Our target is a DeoR-type helix-turn-helix domain protein. The site takes in a stretch of helical surface and the loops beside it, and we approach it with a 90-residue minibinder.

The target sequence: MGPNERRMEIIEVLCKRRQDTMANLAFEFGVSTRTIRNDIDILSLSYPIETIRGRYGGGVKVADGYYLNRKYLKPEQQELLERLRASLSGNDLAVINSILKDFALNY

The starting binder: PPLPPPGEPMTVRENFYDIMELHLEELAEEPDAEELARFRALMTAAIEAVLAQSDRLSRQEMFDLVMRLIREAIEQVDREAAARRGEPPQ

Folding the sequences together gives this model.
């Protein structure tokens, strides 16, 4: 299995399980924990992956509500909505906030 | 024995030792050389005992057991170190 294929499997696994440990991923993929850490660092450039600190090796998770099959706002779409938000009030503000909450990455 | 370079496949034995080394950071306080040697001795014996059961245990069962033994070894080493310093056990 090549590194790119492994990284795609890691993000698929995290989206299914929501979180996992470095030890479990390293053992499941048959690579070192250092290799898994490097893969997570690379994936974090493109996916909302968070580190879980704690005893017994810590872990990683994907952001709540993130799924590979959901369409998210493009950066330019999100920026436009954020600019327009500043001039809204009442119900329109509540609706635009709901759109951003549901479909903007890292909002 | 040295682990393979990063990115190369590991055997189950190599994975267990790599995972053991990851958990050295979990020992309470800054462990001294005696605590590190004790943890490694406990875990070397544990890992090899689990591997000796490879004809009776699935790969997942071996992994789950090693992870439990790591936690127990950390706790045991922490208790031994605290007792040497006169501190209450955790």
């Amino acid at each position: 299995m090549g590194p790119n294929e492994r990284r795609m499997e890691i993000i698929e696994v995290l989206c299914k399980r929501r979180q996992d440990t470095m030890a479990n991923l390293a053992f499941e993929f048959g690579v070192s924990t250092r290799t898994i850490r490097n893969d997570i660092d690379i994936l974090s450039l493109s996916y909302p992956i968070e580190t879980i600190r704690g005893r017994y090796g810590g872990g990683v998770k994907v952001a709540d509500g993130y799924y590979l099959n959901r369409k998210y706002l493009k950066p330019e779409q999100q920026e436009l909505l954020e600019r327009l938000r500043a001039s809204l009030s009442g119900n329109d503000l509540a609706v635009i906030n709901s759109i951003l909450k549901d479909f903007a990455l890292n909002y | 024995p040295p682990l393979p370079p990063p990115g190369e496949p590991m055997t189950v034995r190599e994975n267990f030792y790599d995972i053991m080394e990851l958990h050295l950071e979990e020992l309470a306080e800054e462990p001294d050389a005696e605590e590190l040697a004790r943890f490694r001795a406990l875990m070397t014996a544990a890992i090899e005992a689990v591997l000796a059961q490879s004809d009776r245990l699935s790969r997942q069962e071996m992994f789950d057991l090693v992870m439990r033994l790591i936690r127990e070894a950390i706790e045991q080493v922490d208790r031994e170190a605290a007792a040497r310093r006169g501190e209450p056990p955790q």

Every structure we look at, and every gain, loss or tie, is a computational estimate rather than a measurement.

At the outset, the binder's first helix runs past the target's Phe27 and Thr33 toward its loop at Arg55, Tyr56 and Gly57, with the third helix alongside. Each trial mutates the parent sequence, meaning the best binder so far, and is compared with it.

## Trial 1: positions 26, 59 and 75

We begin with glutamine in place of Glu26, and leucine in place of both Arg59 and Glu75. Glu26 hydrogen-bonds with the target's Arg55–Gly57 loop, Arg59 lies against the target's Phe27 and bonds to its backbone, and Glu75 has no steady partner.

Binding is expected to fall sharply relative to the parent sequence. The variant has no reliable placement on the target, so we cannot tell which mutation is responsible, and we keep the parent.

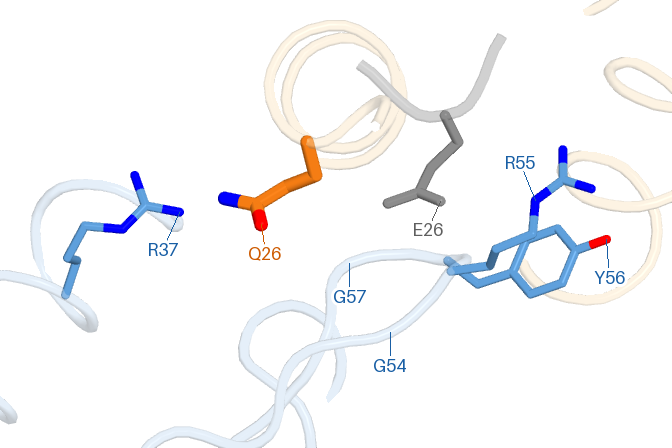
Glutamine in place of Glu26, laid onto the parent's pose near the target's Arg55, Tyr56 and Gly57, with the old side chain gray, the new one orange and target residues blue. Dashes in these pictures mark polar contacts in a single prediction; the text counts only contacts that most of the models share.

## Trial 2: positions 16 and 63

Next comes leucine in place of Phe16, with aspartate in place of Phe63. Both rings rest on the target's Phe27, and Phe63 also covers its Ala23 and Asn24.

From what the model says, the pair likely diminishes binding greatly. No convincing complex emerges. Putting a charge against this largely nonpolar patch is probably costly, though losing the other ring may matter too.

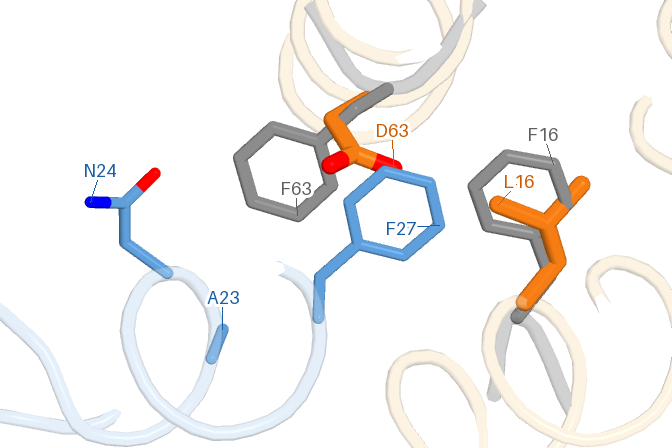
Aspartate in place of Phe63 and leucine in place of Phe16, overlaid on the parent's pose by the target's Ala23, Asn24 and Phe27.

## Trial 3: positions 18 and 59

Now we try tryptophan in place of Asp18 and leucine in place of Arg59, the partner of the target's Phe27. Asp18 sits against the target's Ser32 and Thr33, hydrogen-bonding to both the backbone and side chain of Thr33.

The predicted outcome is a large loss of binding, with no dependable pose. A carboxylate suits the exposed backbone NH groups at the start of a target helix, and a bulky indole probably cannot substitute.

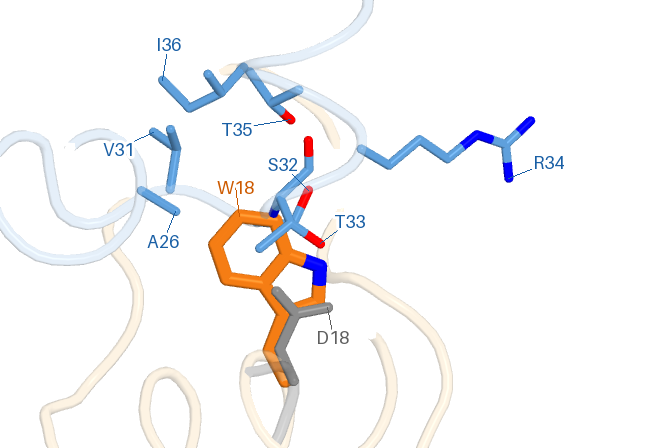
Tryptophan in place of Asp18, overlaid on the parent's pose by the target's Ser32, Thr33 and Arg34.

## Trial 4: positions 9 and 63

Here we have tyrosine in place of Pro9, which only grazes the target's Gly30, and valine in place of Phe63, which spans the target's Ala23, Asn24 and Phe27.

With these mutations, the binder is predicted to hold the target far less firmly, and its position becomes uncertain. Valine is nonpolar but may be too short for the patch; the tyrosine's share is unknown.

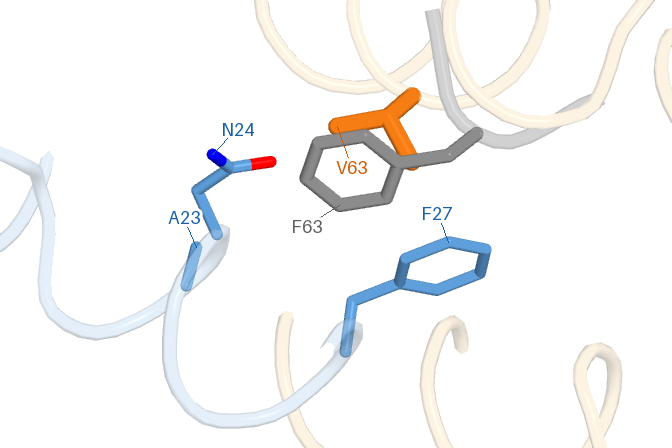
Valine in place of Phe63, with the target's Ala23, Asn24 and Phe27.

## Trial 5: positions 6, 10 and 63

We put asparagine in place of Pro6, threonine in place of Met10 and isoleucine in place of Phe63. Pro6 touches the target's Arg34. Met10 lies on the target's Val31 and Ser32 and pairs backbones with Gly30, while Phe63 covers the patch around the target's Phe27.

In the model, this binder plausibly binds much worse, and it finds no trustworthy pose. Isoleucine may be a poor substitute for a flat ring, but the loop mutations could also be responsible. The starting binder is still our parent.

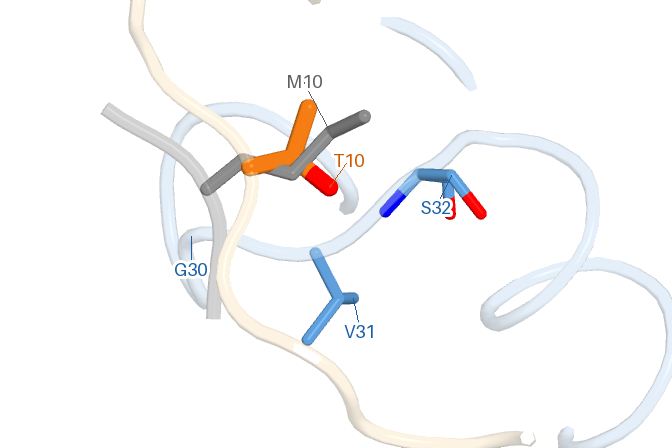
Threonine in place of Met10, with the target's Gly30, Val31 and Ser32.

## Trial 6: positions 22, 26 and 59

Consider tyrosine in place of Leu22, phenylalanine in place of Glu26 and leucine in place of Arg59. Leu22 touches the target's Thr33 and Gly57, Glu26 bonds to the loop carrying that glycine, and Arg59 holds the target's Phe27.

With these in place, the binder is predicted to outperform the parent sequence, and it becomes the new parent. Tyr22 keeps the old contacts, reaches the target's Met22 and hydrogen-bonds to the backbone of Gly57. Phe26 rests on that same glycine, and Leu59 only brushes the target's Phe27.

Tyrosine's combination of ring and hydroxyl is a plausible source of the gain, though it is not tested alone. Notice, too, that Leu59 is tolerated here, so it is unlikely to explain trials 1 and 3 by itself.

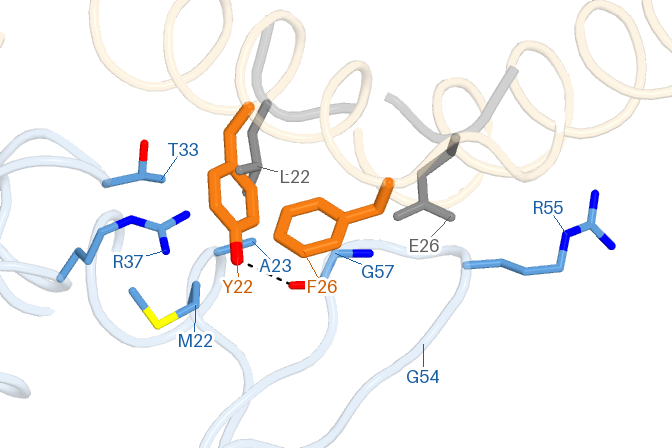
Tyrosine in place of Leu22 and phenylalanine in place of Glu26, with the target's Met22, Thr33, Arg55 and Gly57.

## Trial 7: positions 28, 71 and 75

We now put lysine in place of Ala28, proline in place of Arg71 and alanine in place of Glu75. Ala28 has no steady contact. Arg71 leans on the target's Tyr56, and in this parent Glu75 hydrogen-bonds to it.

Once these mutations are considered, binding is expected to drop steeply, so we set them aside. Pro71 still touches the target's Tyr56, but Ala75 and Lys28 make no lasting contact. Beyond the lost bond, proline probably disrupts the binder's third helix, since it lacks a backbone NH.

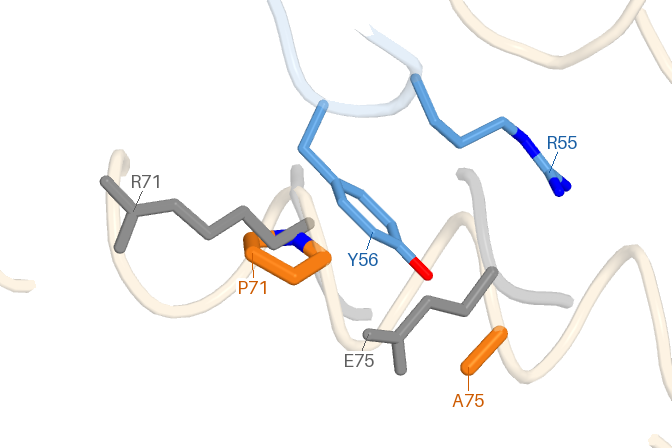
Proline in place of Arg71 and alanine in place of Glu75, with the target's Arg55 and Tyr56.

## Trial 8: positions 18 and 23

Take glycine in place of Asp18, which bonds to the target's Thr33, and arginine in place of His23, which lies on the target's Tyr56 and bonds to its backbone.

The model suggests that this likely weakens binding severely, and it cannot place the binder with confidence. Glycine removes the carboxylate and tends to loosen helices, while arginine may be unwelcome near the target's Arg55.

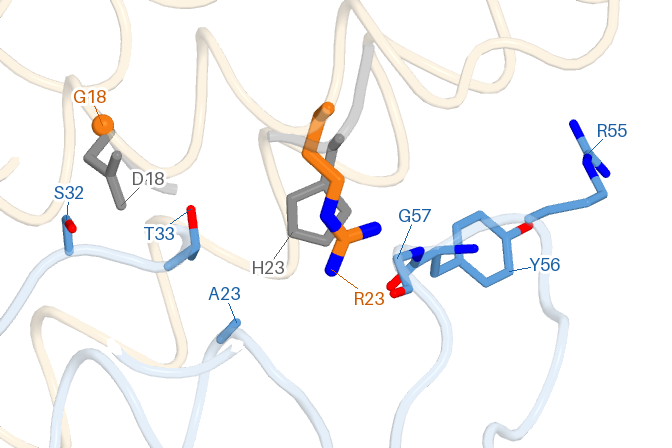
Arginine in place of His23 and glycine in place of Asp18, overlaid on the parent's pose by the target's Ser32, Thr33 and Tyr56.

## Trial 9: positions 26 and 59

Next is aspartate in place of Phe26, which rests on the target's Gly57, and arginine in place of Leu59, which skims the target's Phe27.

The computed outcome is no real change in binding, and the parent stays. Asp26 contacts the target's Arg55 and makes a backbone hydrogen bond with it, while Arg59 recovers its hold on the target's Phe27. Either both mutations matter little, or they offset each other.

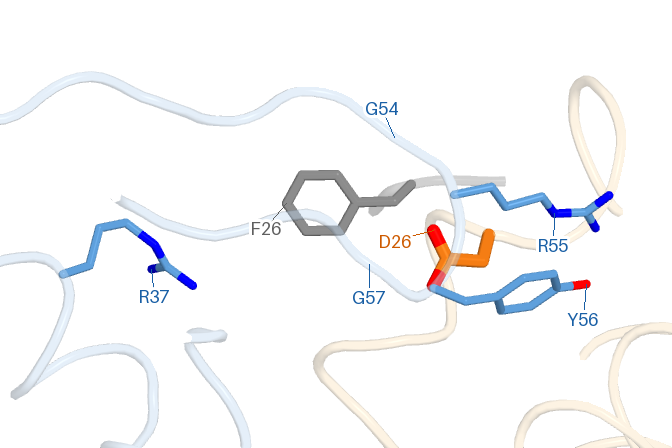
Aspartate in place of Phe26, with the target's Arg55, Tyr56 and Gly57.

## Trial 10: positions 59 and 63

We try tyrosine in place of Leu59, at the edge of the target's Phe27, and methionine in place of Phe63, which covers that ring and the target's Ala23 and Asn24.

With this pair, the binder is expected to grip far less firmly, and no credible pose appears. Every replacement of Phe63 has now accompanied a large predicted loss. That suggests its rigid ring matters, although it has never been mutated alone.

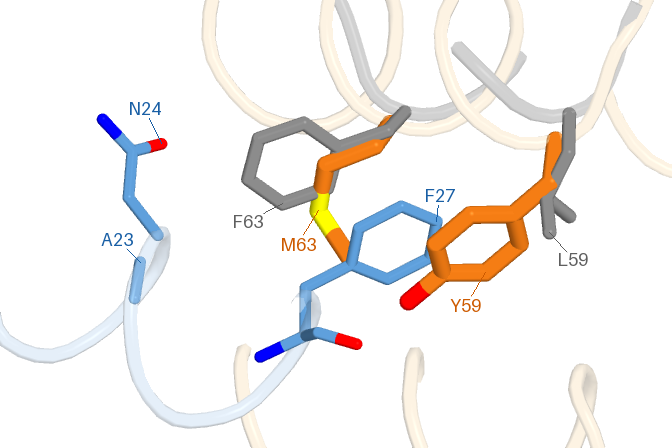
Methionine in place of Phe63 and tyrosine in place of Leu59, overlaid on the parent's pose by the target's Ala23, Asn24 and Phe27.

## Trial 11: positions 15, 22 and 74

Here it is glutamine in place of Asn15, phenylalanine in place of Tyr22 and valine in place of Ile74. On the target, Asn15 touches Phe27 and Gly30 and bonds to the Val31 backbone, Tyr22 bonds to Gly57, and Ile74 touches Tyr56.

By prediction, this binder plausibly binds worse, and we keep the parent. Gln15 bonds instead to the backbone of the target's Ala26 and Phe27. Phe22 extends to the target's Arg37 and Gly58 but loses the hydrogen bond. Val74 keeps its contact, while Phe63 slips off the target's Ala23. The missing hydroxyl or the longer amide could account for the loss.

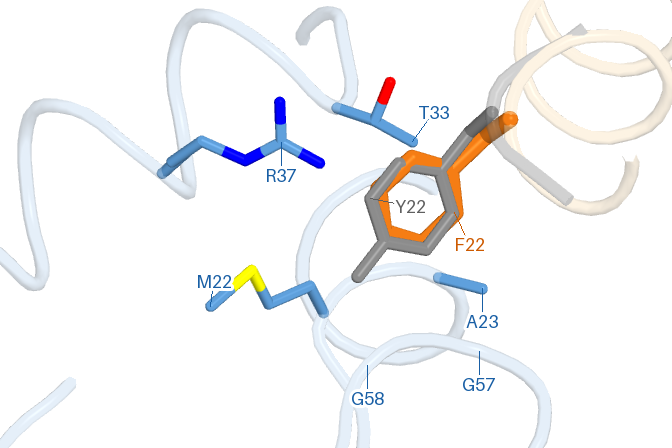
Phenylalanine in place of Tyr22, with the target's Met22, Thr33, Arg37, Gly57 and Gly58.

## Trial 12: positions 22 and 23

Now comes leucine in place of Tyr22 and glutamate in place of His23. The old residues hydrogen-bond to the target's backbone at Gly57 and Tyr56, respectively.

This binder is predicted to underperform the parent sequence and is not kept. Leu22 loses the target's Met22 and the bond to Gly57. Glu23 bonds to that glycine instead of the target's Tyr56. Elsewhere, Phe26 gains the target's Gly58, but Asn15 leaves its Gly30 and Ile74 its Tyr56. The result fits a preference for tyrosine, though the glutamate may contribute.

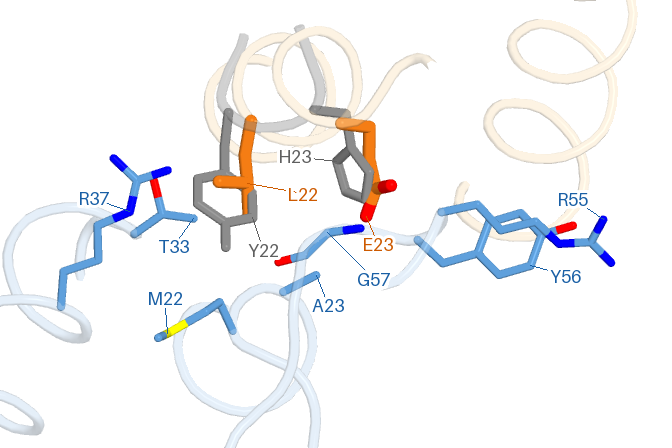
Leucine in place of Tyr22 and glutamate in place of His23, with the target's Met22, Thr33, Tyr56 and Gly57.

## Trial 13: positions 10, 15 and 26

We put threonine in place of Met10, aspartate in place of Asn15 and serine in place of Phe26. Met10 and Asn15 both engage the target's loop at Gly30 and Val31, and Phe26 touches its Gly57.

For this variant, binding is expected to decrease greatly, and the pose is unresolved. Aspartate lacks asparagine's hydrogen-bond donor, and threonine lacks methionine's reach, so the hold on that loop may suffer.

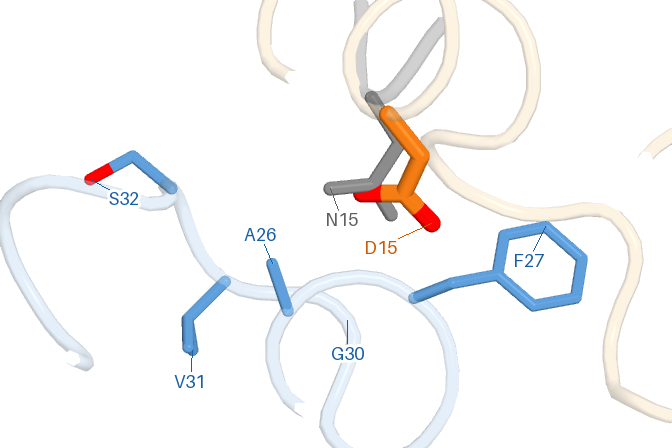
Aspartate in place of Asn15, overlaid on the parent's pose by the target's Phe27, Gly30 and Val31.

## Trial 14: positions 31 and 59

Consider tryptophan in place of Pro31, a loop residue with no steady target contact, and arginine in place of Leu59, which just reaches the target's Phe27.

From what the model says, the pair likely enhances binding, and we carry both forward. Arg59 again lies against the target's Phe27 and bonds to its backbone. Trp31 only grazes the target's Arg55, but the binder's Glu30 now forms a salt bridge with that arginine, while Glu75 loses its bond to the target's Tyr56. Replacing the proline may let Glu30 reposition, though we cannot separate that from the return of Arg59.

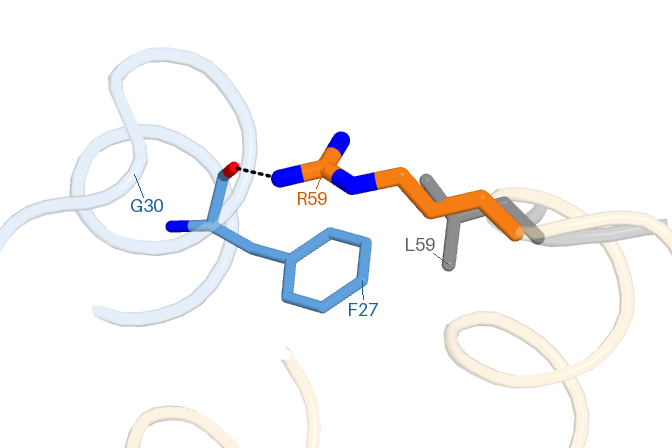
Arginine in place of Leu59, with the target's Phe27 and Gly30.

## Trial 15: positions 18 and 78

Next we have serine in place of Asp18, the partner of the target's Ser32 and Thr33, and leucine in place of Asp78, which forms a salt bridge with the target's Arg55.

The predicted result is a heavy loss of binding, with no settled pose, so the parent stays. Leucine cannot make the salt bridge, and serine is probably too short and too weak an acceptor to replace aspartate.

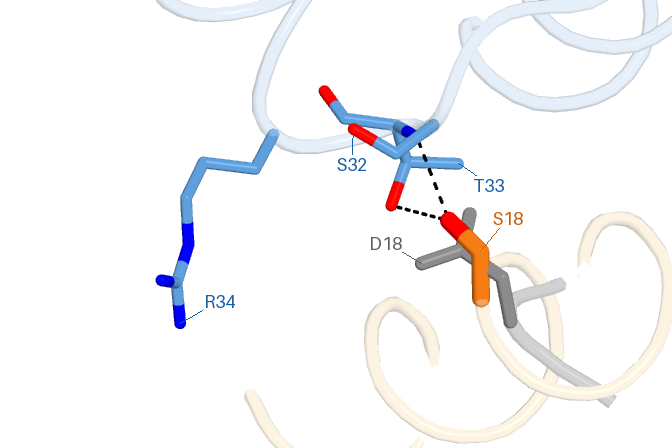
Serine in place of Asp18, with the target's Ser32, Thr33 and Arg34.

## Trial 16: positions 12, 22 and 26

We put proline in place of Val12, leucine in place of Tyr22 and glutamate in place of Phe26. On the target, Val12 touches Phe27, Tyr22 spans Met22, Thr33 and Gly57, and Phe26 now rests on Arg53.

With these mutations, the binder is predicted to hold the target less firmly. Glu26 gains a salt bridge to the target's Arg53 and a bond to its Gly54 backbone, and the binder's Met10, His23 and Leu27 pick up contacts. But Leu22 keeps only the target's Thr33, Pro12 and Phe16 both leave its Phe27, and Gly7 loses its bond to the target's Thr35. These losses apparently outweigh the gains.

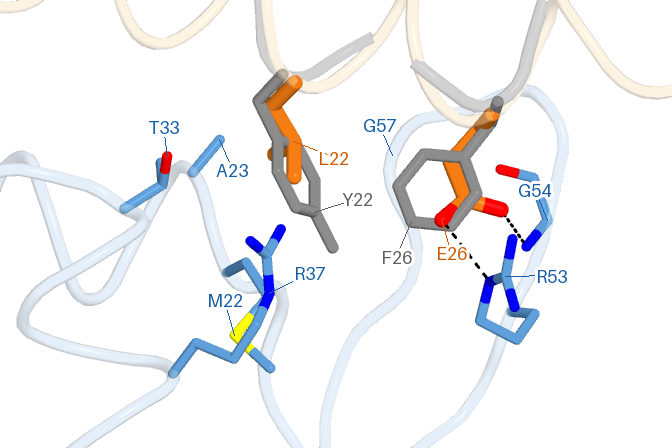
Leucine in place of Tyr22 and glutamate in place of Phe26, with the target's Met22, Thr33, Arg53, Gly54 and Gly57.

## What this target wants

The best design comes from trial 14. It differs from the start by tyrosine in place of Leu22, phenylalanine in place of Glu26 and tryptophan in place of Pro31. It is predicted to bind far better than the starting binder, with a confidently modelled interface.

Its sequence: PPLPPPGEPMTVRENFYDIMEYHLEFLAEEWDAEELARFRALMTAAIEAVLAQSDRLSRQEMFDLVMRLIREAIEQVDREAAARRGEPPQ

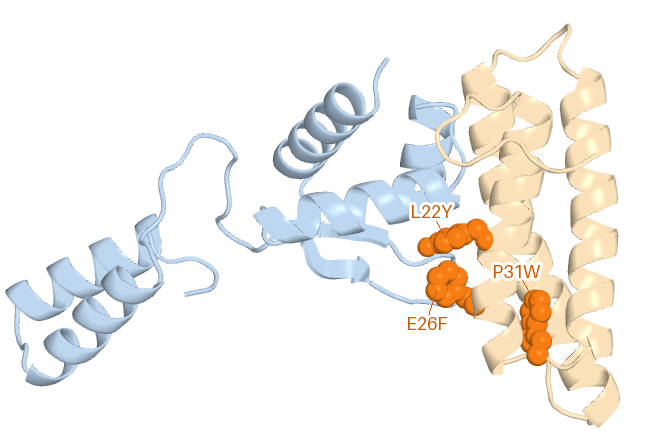
The final complex, with the target pale blue, the binder pale orange and the side chains that differ from the start as orange spheres.

Because the mutations came in groups, our lessons about single positions are inferences. The predictions favor nonpolar cover for the target's Ala23 and Phe27, supplied by the binder's Phe63 with Val12, Phe16, Ile19 and Met67. Arginine suits binder position 59, though leucine is tolerated.

They also favor precise partners for the target's backbone: Met10 and Asn15 at its Gly30–Val31 loop, Asp18 at its Thr33, His23 at its Tyr56 and Tyr22 at its Gly57. The binder's Arg71 and Ile74 flank the target's Tyr56. Acidic side chains meet the target's arginines, with Glu25 at Arg37, Glu29 at Arg53, and Glu30 and Asp78 at Arg55. Binder position 26 seems more permissive, accepting a ring or an acid.

What the predictions discourage is replacing the binder's Phe63 or Asp18, giving up Tyr22 or its hydroxyl, disturbing Met10 and Asn15, or putting proline into the helices that meet the target.